Designing a minibinder against an AraC/XylS-type helix-turn-helix protein

The target is a Streptomyces protein containing an AraC/XylS-type helix-turn-helix domain, and the chain shown may be only part of it.

Target sequence: MSSSARHSIEDYVDTTIAERPRVSDLARVAGLSPDYFTRVFRRTFGMPPREWIVRRRIQRAALLLDQADRSVAQVAAALGYTDSFLFSRQFKAVMGVAPQNYRSR

The site spans helices and loops. Target Phe85 and Leu86 form a hydrophobic patch beside Asp83, Arg89 and Gln90, and a basic region includes Arg20, Arg22, Arg50 and Arg57. The binder has 85 residues and meets the target mainly through helices 1 and 4.

Starting binder: MSDLSAEEIKEIFKEIAGALRELDKVDQGSKEFREIVDKLIKLFRKLDPELGDKVEALKKQGMSKNELIDKMLFIIVAYMDKLND

Predicted structure:
């Protein structure tokens, strides 16, 4: 995948992360058919598109936690997590620390 | 297999989240751990038989409790995202 297409996908996902970007929309941004896109994406990013989007969402949560005005629960809700246990576990799995510890670091 | 309603999916999701929370609290070698993992396999299979197979394969790999929980979390979150596609 070209460097330009990679940047376009990253920019699209970062812009739409709270709105749950679709894998089909990423394929459209790259100008590729859905089936071909999934193979090329895995080669380029080292993981499937849905896994990458989930990880990117947690990375956005970390940026929001660095801001002083939101609780952990508010950040989780803003990113579409309806269960605080799931958010905290997934955050720890991606970032290496629990969201409460990330904020008090 | 009949299509699940949005309400049925929400209920199964809540049951999976609760079972994962319970799994986190028990020792990996316990009878309770095995029973909760078996319950989770059934719940994932209710959503999609392939998800149940995937979770059962994870069980057989003998990974740590934390790895198993984290992988099941990725599976359910990815599934919920896919429903928006």
């Amino acid at each position: 995948m070209s460097s330009s297409a990679r940047h376009s996908i990253e920019d699209y996902v970062d812009t739409t992360i709270a709105e749950r970007p679709r894998v089909s929309d990423l394929a459209r941004v790259a100008g590729l058919s859905p089936d071909y896109f999934t193979r090329v994406f895995r080669r380029t990013f080292g993981m499937p598109p849905r896994e990458w989007i989930v990880r990117r969402r947690i990375q956005r949560a970390a940026l929001l936690l660095d801001q002083a005005d939101r609780s952990v629960a508010q950040v989780a809700a803003a990113l579409g997590y309806t269960d605080s246990f799931l958010f905290s576990r997934q955050f720890k799995a991606v970032m290496g620390v629990a969201p409460q510890n990330y904020r008090s670091r | 297999m009949s299509d699940l309603s949005a309400e049925e999916i929400k209920e199964i999701f809540k049951e999976i989240a609760g079972a994962l929370r319970e799994l986190d609290k028990v020792d990996q070698g316990s009878k309770e751990f095995r029973e909760i993992v078996d319950k989770l396999i059934k719940l994932f299979r209710k959503l999609d038989p392939e998800l149940g197979d995937k979770v059962e394969a994870l069980k057989k790999q003998g990974m740590s409790k934390n790895e198993l929980i984290d992988k099941m979390l990725f599976i359910i979150v990815a599934y919920m995202d896919k429903l928006n596609d």

All structures and binding effects described here are predicted by computer, not measured at the bench. Every mutation is in the binder, and each mutant is built from, and compared with, the running best.

1. What do Asp24Glu and Leu73Met do to the starting design? The mutant comes out behind in the prediction. Glu24 in helix 1 keeps the contact with target Phe85 and the salt bridge to target Arg89. Met73 in helix 4 still lies against target Leu86 and Arg89, and also reaches Gln90. The contacts do not explain the setback.

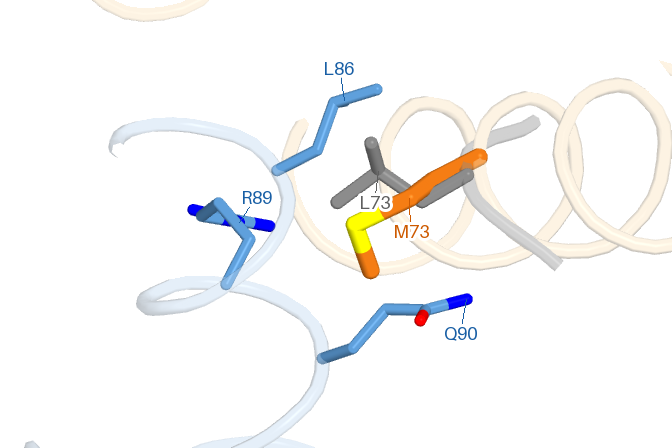
Leu73Met near target Leu86, Arg89 and Gln90, with the old side chain gray, the new one orange and target residues blue. Throughout, dashed lines are the polar contacts of just the one model drawn; the text counts only contacts that most of the models share.

2. How does Ala17Gln fare with Phe74Ile? The prediction puts it far behind, with no reliable binding arrangement. Binder Ala17 in helix 1 rested against target Leu86, and binder Phe74 in helix 4 against target Glu51 and Val54. A polar glutamine may suit the leucine poorly, but either mutation could be responsible.

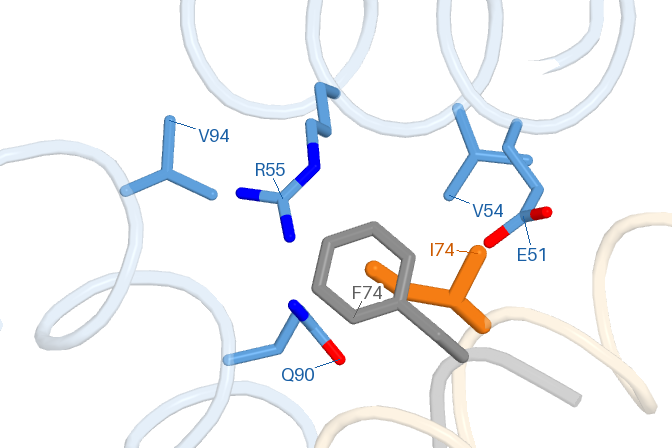
Phe74Ile with target Glu51, Val54, Arg55, Gln90 and Val94.

3. What about Phe74Leu with Asp81Glu? This pair comes out far behind, and the model cannot place the binder with confidence. Both changes look conservative, yet one removes the ring beside target Val54 and the other lengthens the helix 4 acid that paired with target Arg57. Keeping a side chain's chemical class does not guarantee its fit.

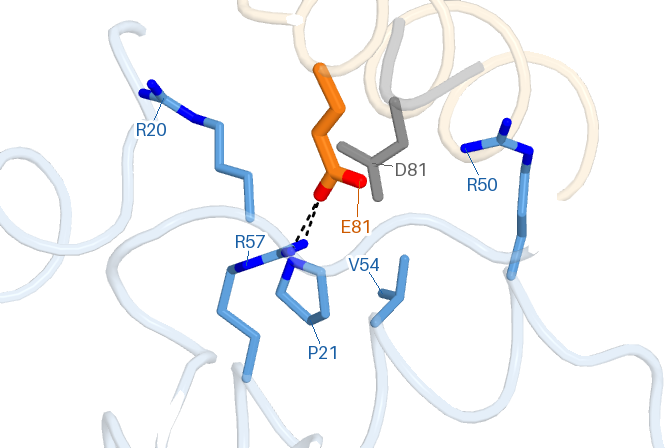
Asp81Glu with target Arg20, Pro21, Arg50, Val54 and Arg57.

4. Where do Arg21His, Leu73Met and Phe74Leu leave the design? Far behind in the prediction, without a dependable pose. Binder Arg21 in helix 1 formed a salt bridge with target Asp83 and leaned on target Phe85. Histidine, shorter and mostly neutral, probably cannot do both, although the other mutations each appeared in an earlier setback.

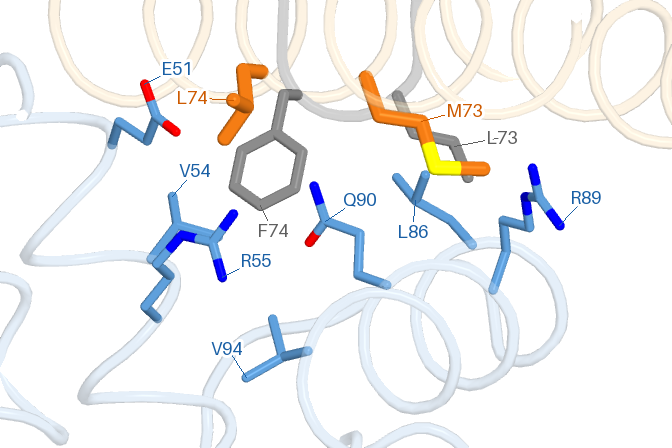
Leu73Met and Phe74Leu near target Val54, Leu86, Arg89 and Gln90.

5. Can helix 4 take Ile69Glu and Phe74Glu? The mutant falls far behind, and its predicted placement is uncertain. Binder Ile69 lay along target Arg89, and Phe74 touched target Glu51 and Val54. An acid might seem a natural partner for arginine, but these mutations give up hydrophobic surface and may bring like charges together near target Glu51.

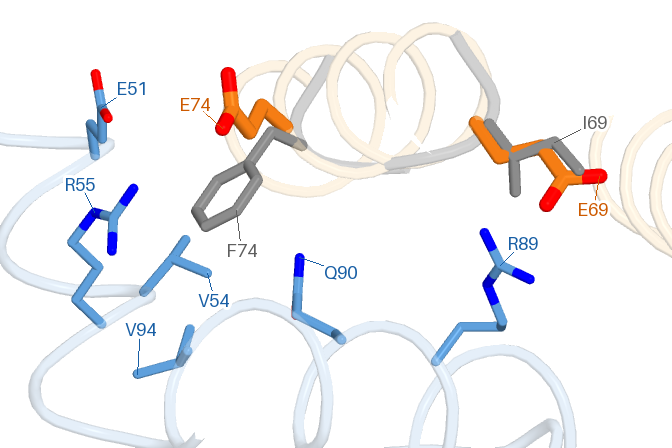
Phe74Glu and Ile69Glu, overlaid on the earlier pose, near target Glu51, Val54 and Arg89.

6. What happens with Leu73Val and Phe74Asp? They come out ahead in the prediction, and this mutant becomes the running best. Binder Val73 keeps target Leu86 and Arg89 and adds Gln90, while binder Asp74 leaves target Glu51 and Val54 to hydrogen-bond with Gln90. Binder Ala17 now reaches target Asp83, and binder Leu20 and Ile69 reach target Phe85. The shorter side chains may let the helices settle closer, though neither mutation is tested alone.

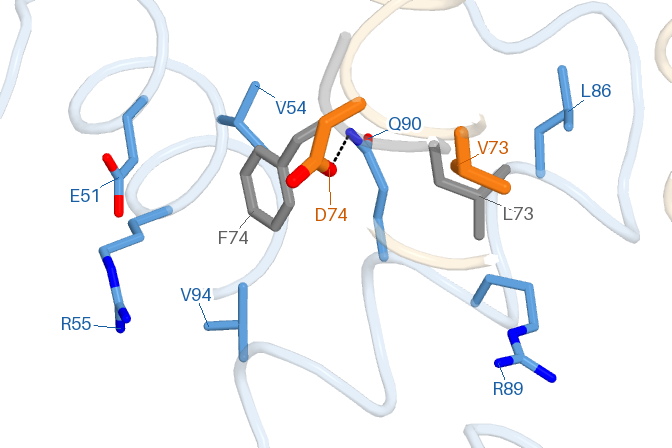
Leu73Val and Phe74Asp near target Val54, Leu86, Arg89 and Gln90.

7. How do Arg21Met and Val73Tyr compare? They finish far behind, with no trustworthy pose predicted. Methionine cannot reproduce the salt bridge to target Asp83, and tyrosine may be too bulky for the space valine fills among target Leu86, Arg89 and Gln90.

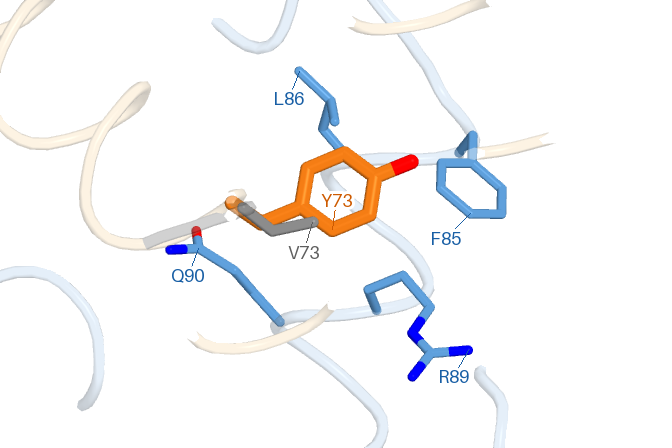
Val73Tyr, overlaid on the earlier pose, with target Phe85, Leu86, Arg89 and Gln90.

8. What follows from Leu20Phe and Arg21Phe in helix 1? The prediction leaves this mutant far behind. Both binder positions used to touch target Phe85, with Arg21 also pairing with Asp83. Now the binder sits differently, with both rings against target Phe45 and the ring at 21 also against Thr44. Added aromatic surface seems to favor another patch.

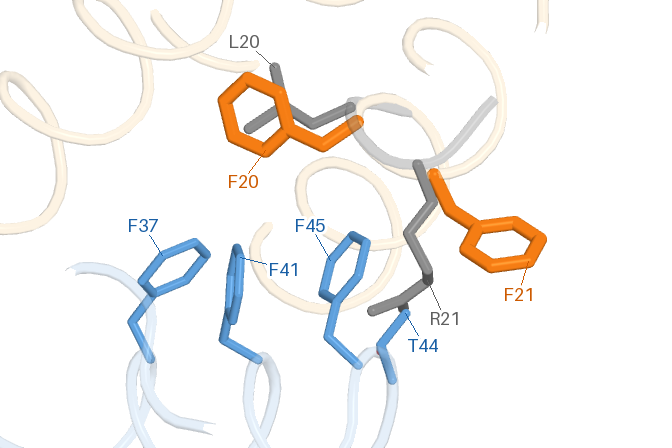
Arg21Phe and Leu20Phe, with the old binder overlaid on the new pose, near target Phe37, Phe41, Thr44 and Phe45.

9. And Leu20Lys, Asp24Glu and Asp70Glu together? Far behind is where they come out, with no convincing complex predicted. Lysine puts a charge where leucine met target Phe85. The glutamates lengthen the acids that gripped target Arg89 from helices 1 and 4, which may upset that geometry.

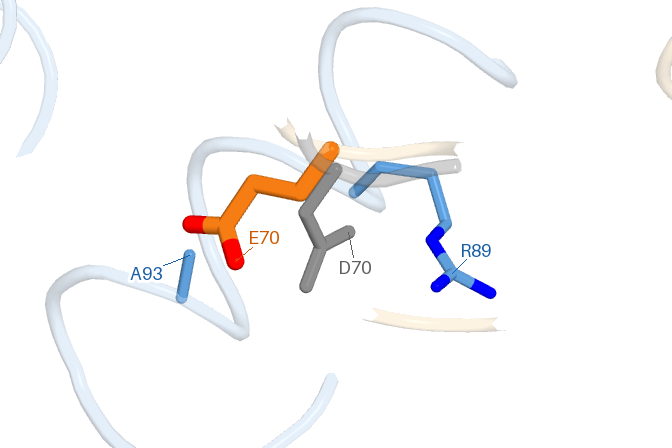
Asp70Glu, overlaid on the earlier pose, with target Arg89 and Ala93.

10. How does the binder respond to Arg21His, Ile76Arg and Val77Thr? It drops far behind in the prediction and has no settled placement. In helix 4, Ile76 covered target Leu86, and Val77 touched target Tyr81, Leu86 and Gln90. Polar replacements probably suit that patch badly, and the arginine paired with target Asp83 is gone too.

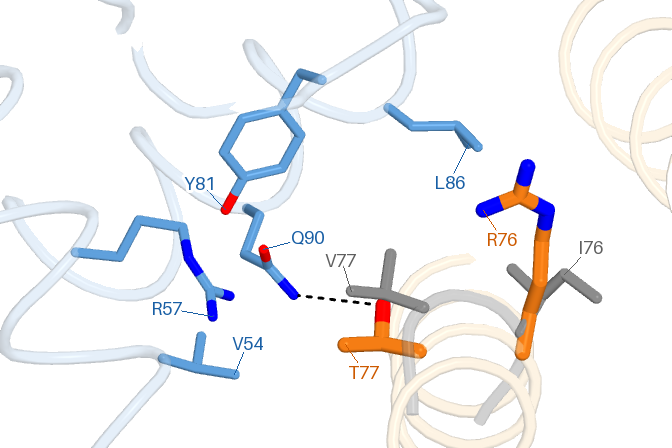
Val77Thr and Ile76Arg near target Tyr81, Leu86 and Gln90.

11. What is the effect of Leu20Met with Asp70Leu? The predicted result is far behind the running best. Binder Met20 still meets target Phe85, but Leu70 trades the salt bridge with target Arg89 for contact with Ala93. Binder Asn66 loses its backbone hydrogen bond to that arginine, and binder Phe13 and Asp24 slip off the hydrophobic patch. The missing acid is the likelier cause.

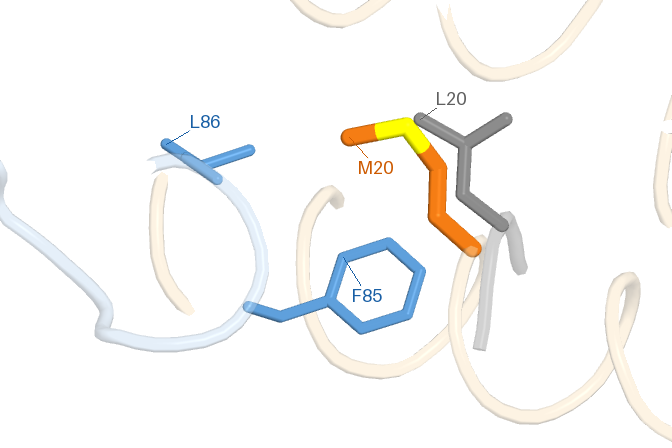
Leu20Met beside target Phe85 and Leu86.

12. What do Met80Gln and Asp85Phe bring? The mutant comes out ahead in the prediction and takes over as the running best. In helix 4, Met80 had no lasting partner, whereas Gln80 lies against target Arg20 and hydrogen-bonds to the backbone of target Gly80. In the tail, binder Phe85 gives up the aspartate's links to target Arg22 and Arg50, and binder Phe13 also leaves target Leu86. The glutamine may outweigh these losses, but its effect is not isolated.

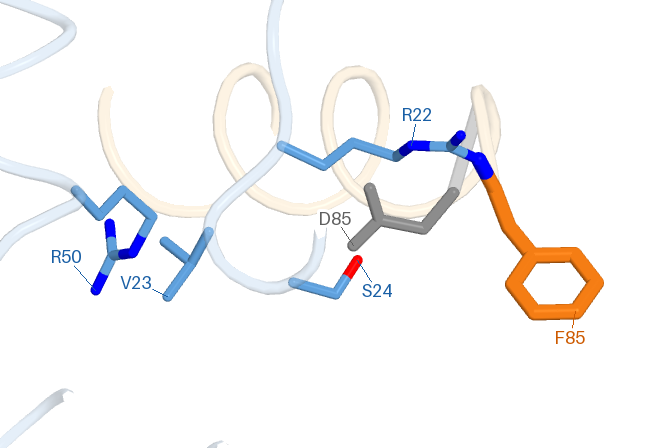
Asp85Phe near target Arg22, Val23, Ser24 and Arg50.

13. Do Arg21Lys, Gln61Ala and Leu83Val change anything? They come out about level in the prediction, so the running best stays. Binder Lys21 keeps target Phe85 but loses the salt bridge to Asp83. Position 61 in helix 3 remains without a steady partner, and binder Val83 only grazes target Arg22. Gains elsewhere, including a backbone hydrogen bond from binder Lys82 to target Arg22, may compensate.

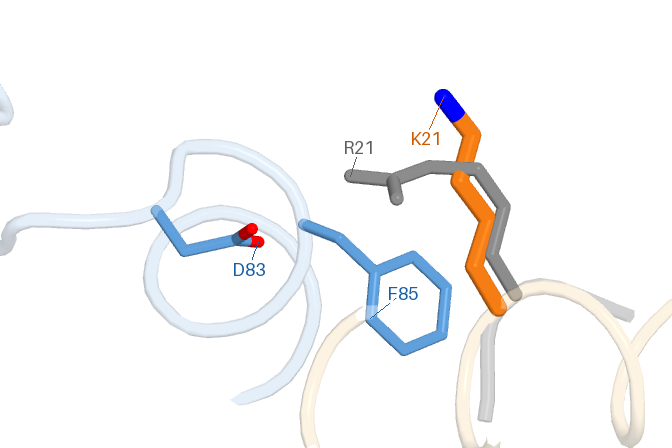
Arg21Lys beside target Asp83 and Phe85.

14. What comes of Gln80Lys, Lys82Arg and Phe85Tyr? The prediction places them behind. Binder Lys80 hydrogen-bonds to target Thr82 but brings a positive charge close to target Arg20, a plausible source of repulsion. Binder Arg82, like the lysine before it, just brushes target Arg22, and binder position 85 still has no regular contact.

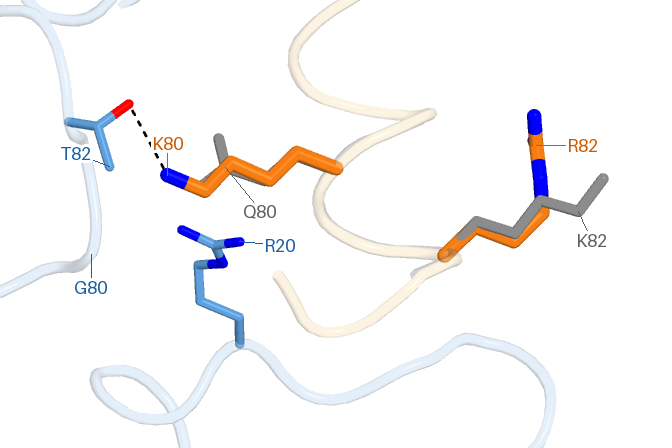
Gln80Lys and Lys82Arg near target Arg20, Gly80 and Thr82.

15. How about Ile69Met, Asp81Asn and Asn84Phe? This mutant comes out behind in the prediction. Binder Met69 keeps target Phe85 and Arg89, but neutral Asn81 loses the salt bridges to target Arg20 and Arg57, which suggests that the charge matters. Binder Phe84 drops the tail's faint contacts there, and binder Asn66 loses a hydrogen bond to target Arg89.

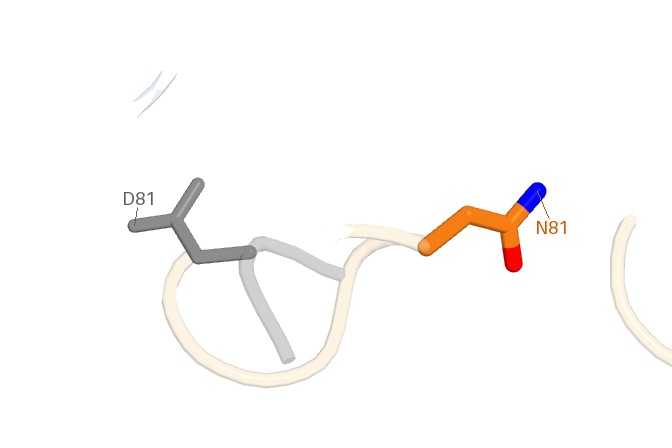
Asp81Asn, with the old binder overlaid on the new pose and no target residue near enough to draw.

16. Where does Asp70Leu land when paired with Ala78Leu? It lands far behind in the prediction. Binder Leu78 in helix 4 touches target Arg50, as alanine did. Leu70 lies against target Arg89 and Ala93, but the salt bridge and the backbone hydrogen bond from binder Asn66 vanish again. Hydrophobic contact seems a poor substitute for this aspartate.

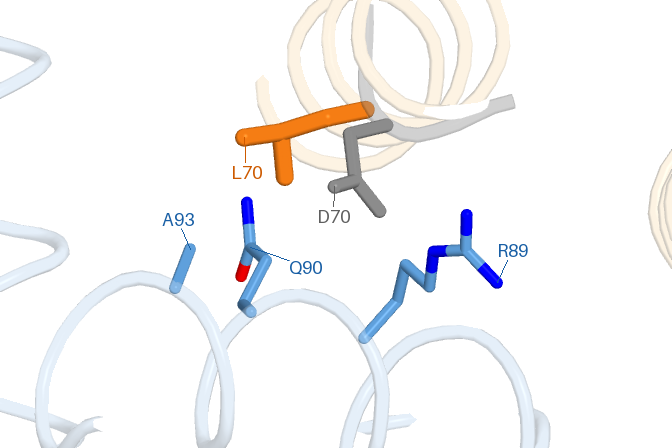
Asp70Leu with target Arg89, Gln90 and Ala93.

17. What do Ala17Leu, Leu20Met and Lys82Glu add up to? They come out ahead in the prediction, giving a new running best. Binder Leu17 and Met20 keep their positions' contacts with target Asp83, Leu86 and Phe85. Where lysine skimmed target Arg22, binder Glu82 rests against it, hydrogen-bonds to the backbone of target Val23 and forms a salt bridge with target Arg50. Binder Gln80 switches its hydrogen bond to target Thr82. Reversing the charge suits this basic region, though the three mutations share the credit.

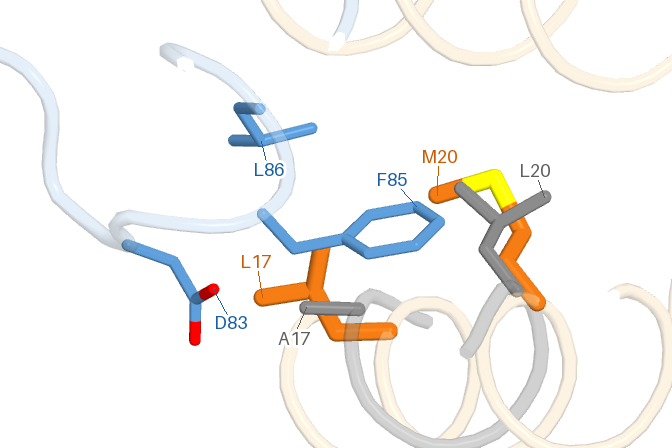
Ala17Leu and Leu20Met with target Asp83, Phe85 and Leu86.

18. What difference do Arg21Lys and Ile69Leu make? Very little, as the prediction has them about level and the running best stands. This time binder Lys21 keeps both target Asp83 and Phe85. Binder Leu69 holds target Arg89 but lets go of Phe85, which binder Asp24 touches instead. Lysine appears a workable substitute for arginine here.

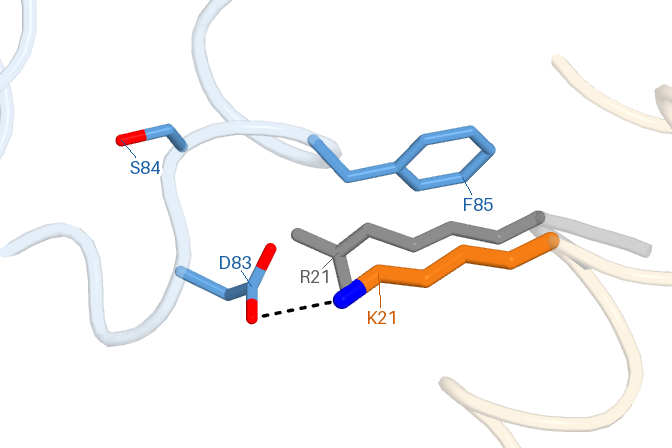
Arg21Lys with target Asp83, Ser84 and Phe85.

19. How do Ala78Val, Gln80Met and Glu82Asp turn out? The mutant comes out far behind in the prediction. Binder Val78 makes fuller contact with target Arg50, but Met80 loses target Thr82, and Asp82 loses target Arg22, Val23 and Arg50. Binder Leu17 and Val73 also leave target Leu86. Aspartate may be too short to stand in for glutamate, although the mutations are not separated.

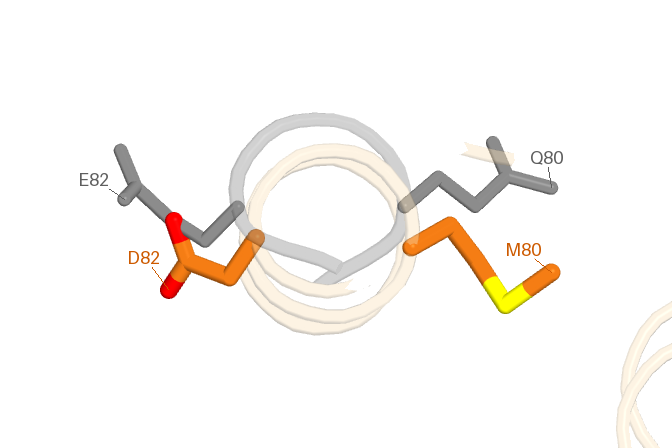
Glu82Asp and Gln80Met, with the old binder overlaid on the new pose and no target residue near enough to draw.

The overall best is mutant 17, which comes out far ahead of the start and has a confidently predicted interface. It carries Ala17Leu, Leu20Met, Leu73Val, Phe74Asp, Met80Gln, Lys82Glu and Asp85Phe.

Final binder: MSDLSAEEIKEIFKEILGAMRELDKVDQGSKEFREIVDKLIKLFRKLDPELGDKVEALKKQGMSKNELIDKMVDIIVAYQDELNF

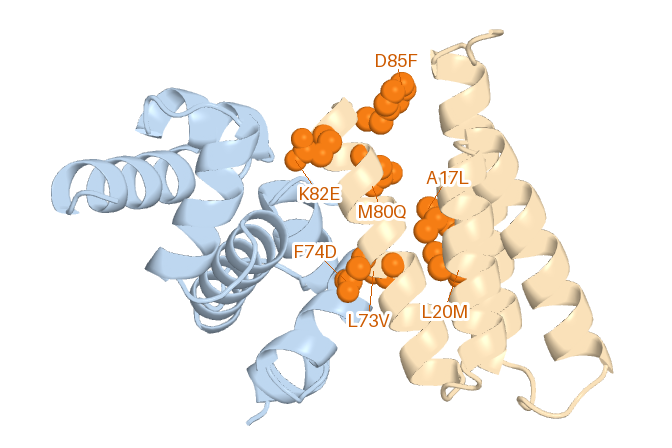
The whole final complex, with the target pale blue, the binder pale orange and side chains that differ from the start shown as orange spheres.

What does this target want from a binder? Around target Phe85 and Leu86, the predictions favor nonaromatic hydrophobic side chains at binder positions 17, 20, 69, 73, 76 and 77. They favor arginine or lysine at 21, facing target Asp83, and aspartates at 24 and 70, which join binder Asn66 around target Arg89. Aspartate at 74 suits target Gln90, at least alongside valine at 73. Toward the end of helix 4, they favor glutamine at 80 for target Thr82, then aspartate at 81 and glutamate at 82 for the target's arginine cluster.

With the caution that these mutations were always tried in combination, the predictions argue against aromatic rings at binder positions 20, 21 and 73, polar groups at 76 and 77, and positive charge at 80 and 82. They also disfavor neutralizing the interface acids, or swapping aspartate and glutamate as though length did not matter.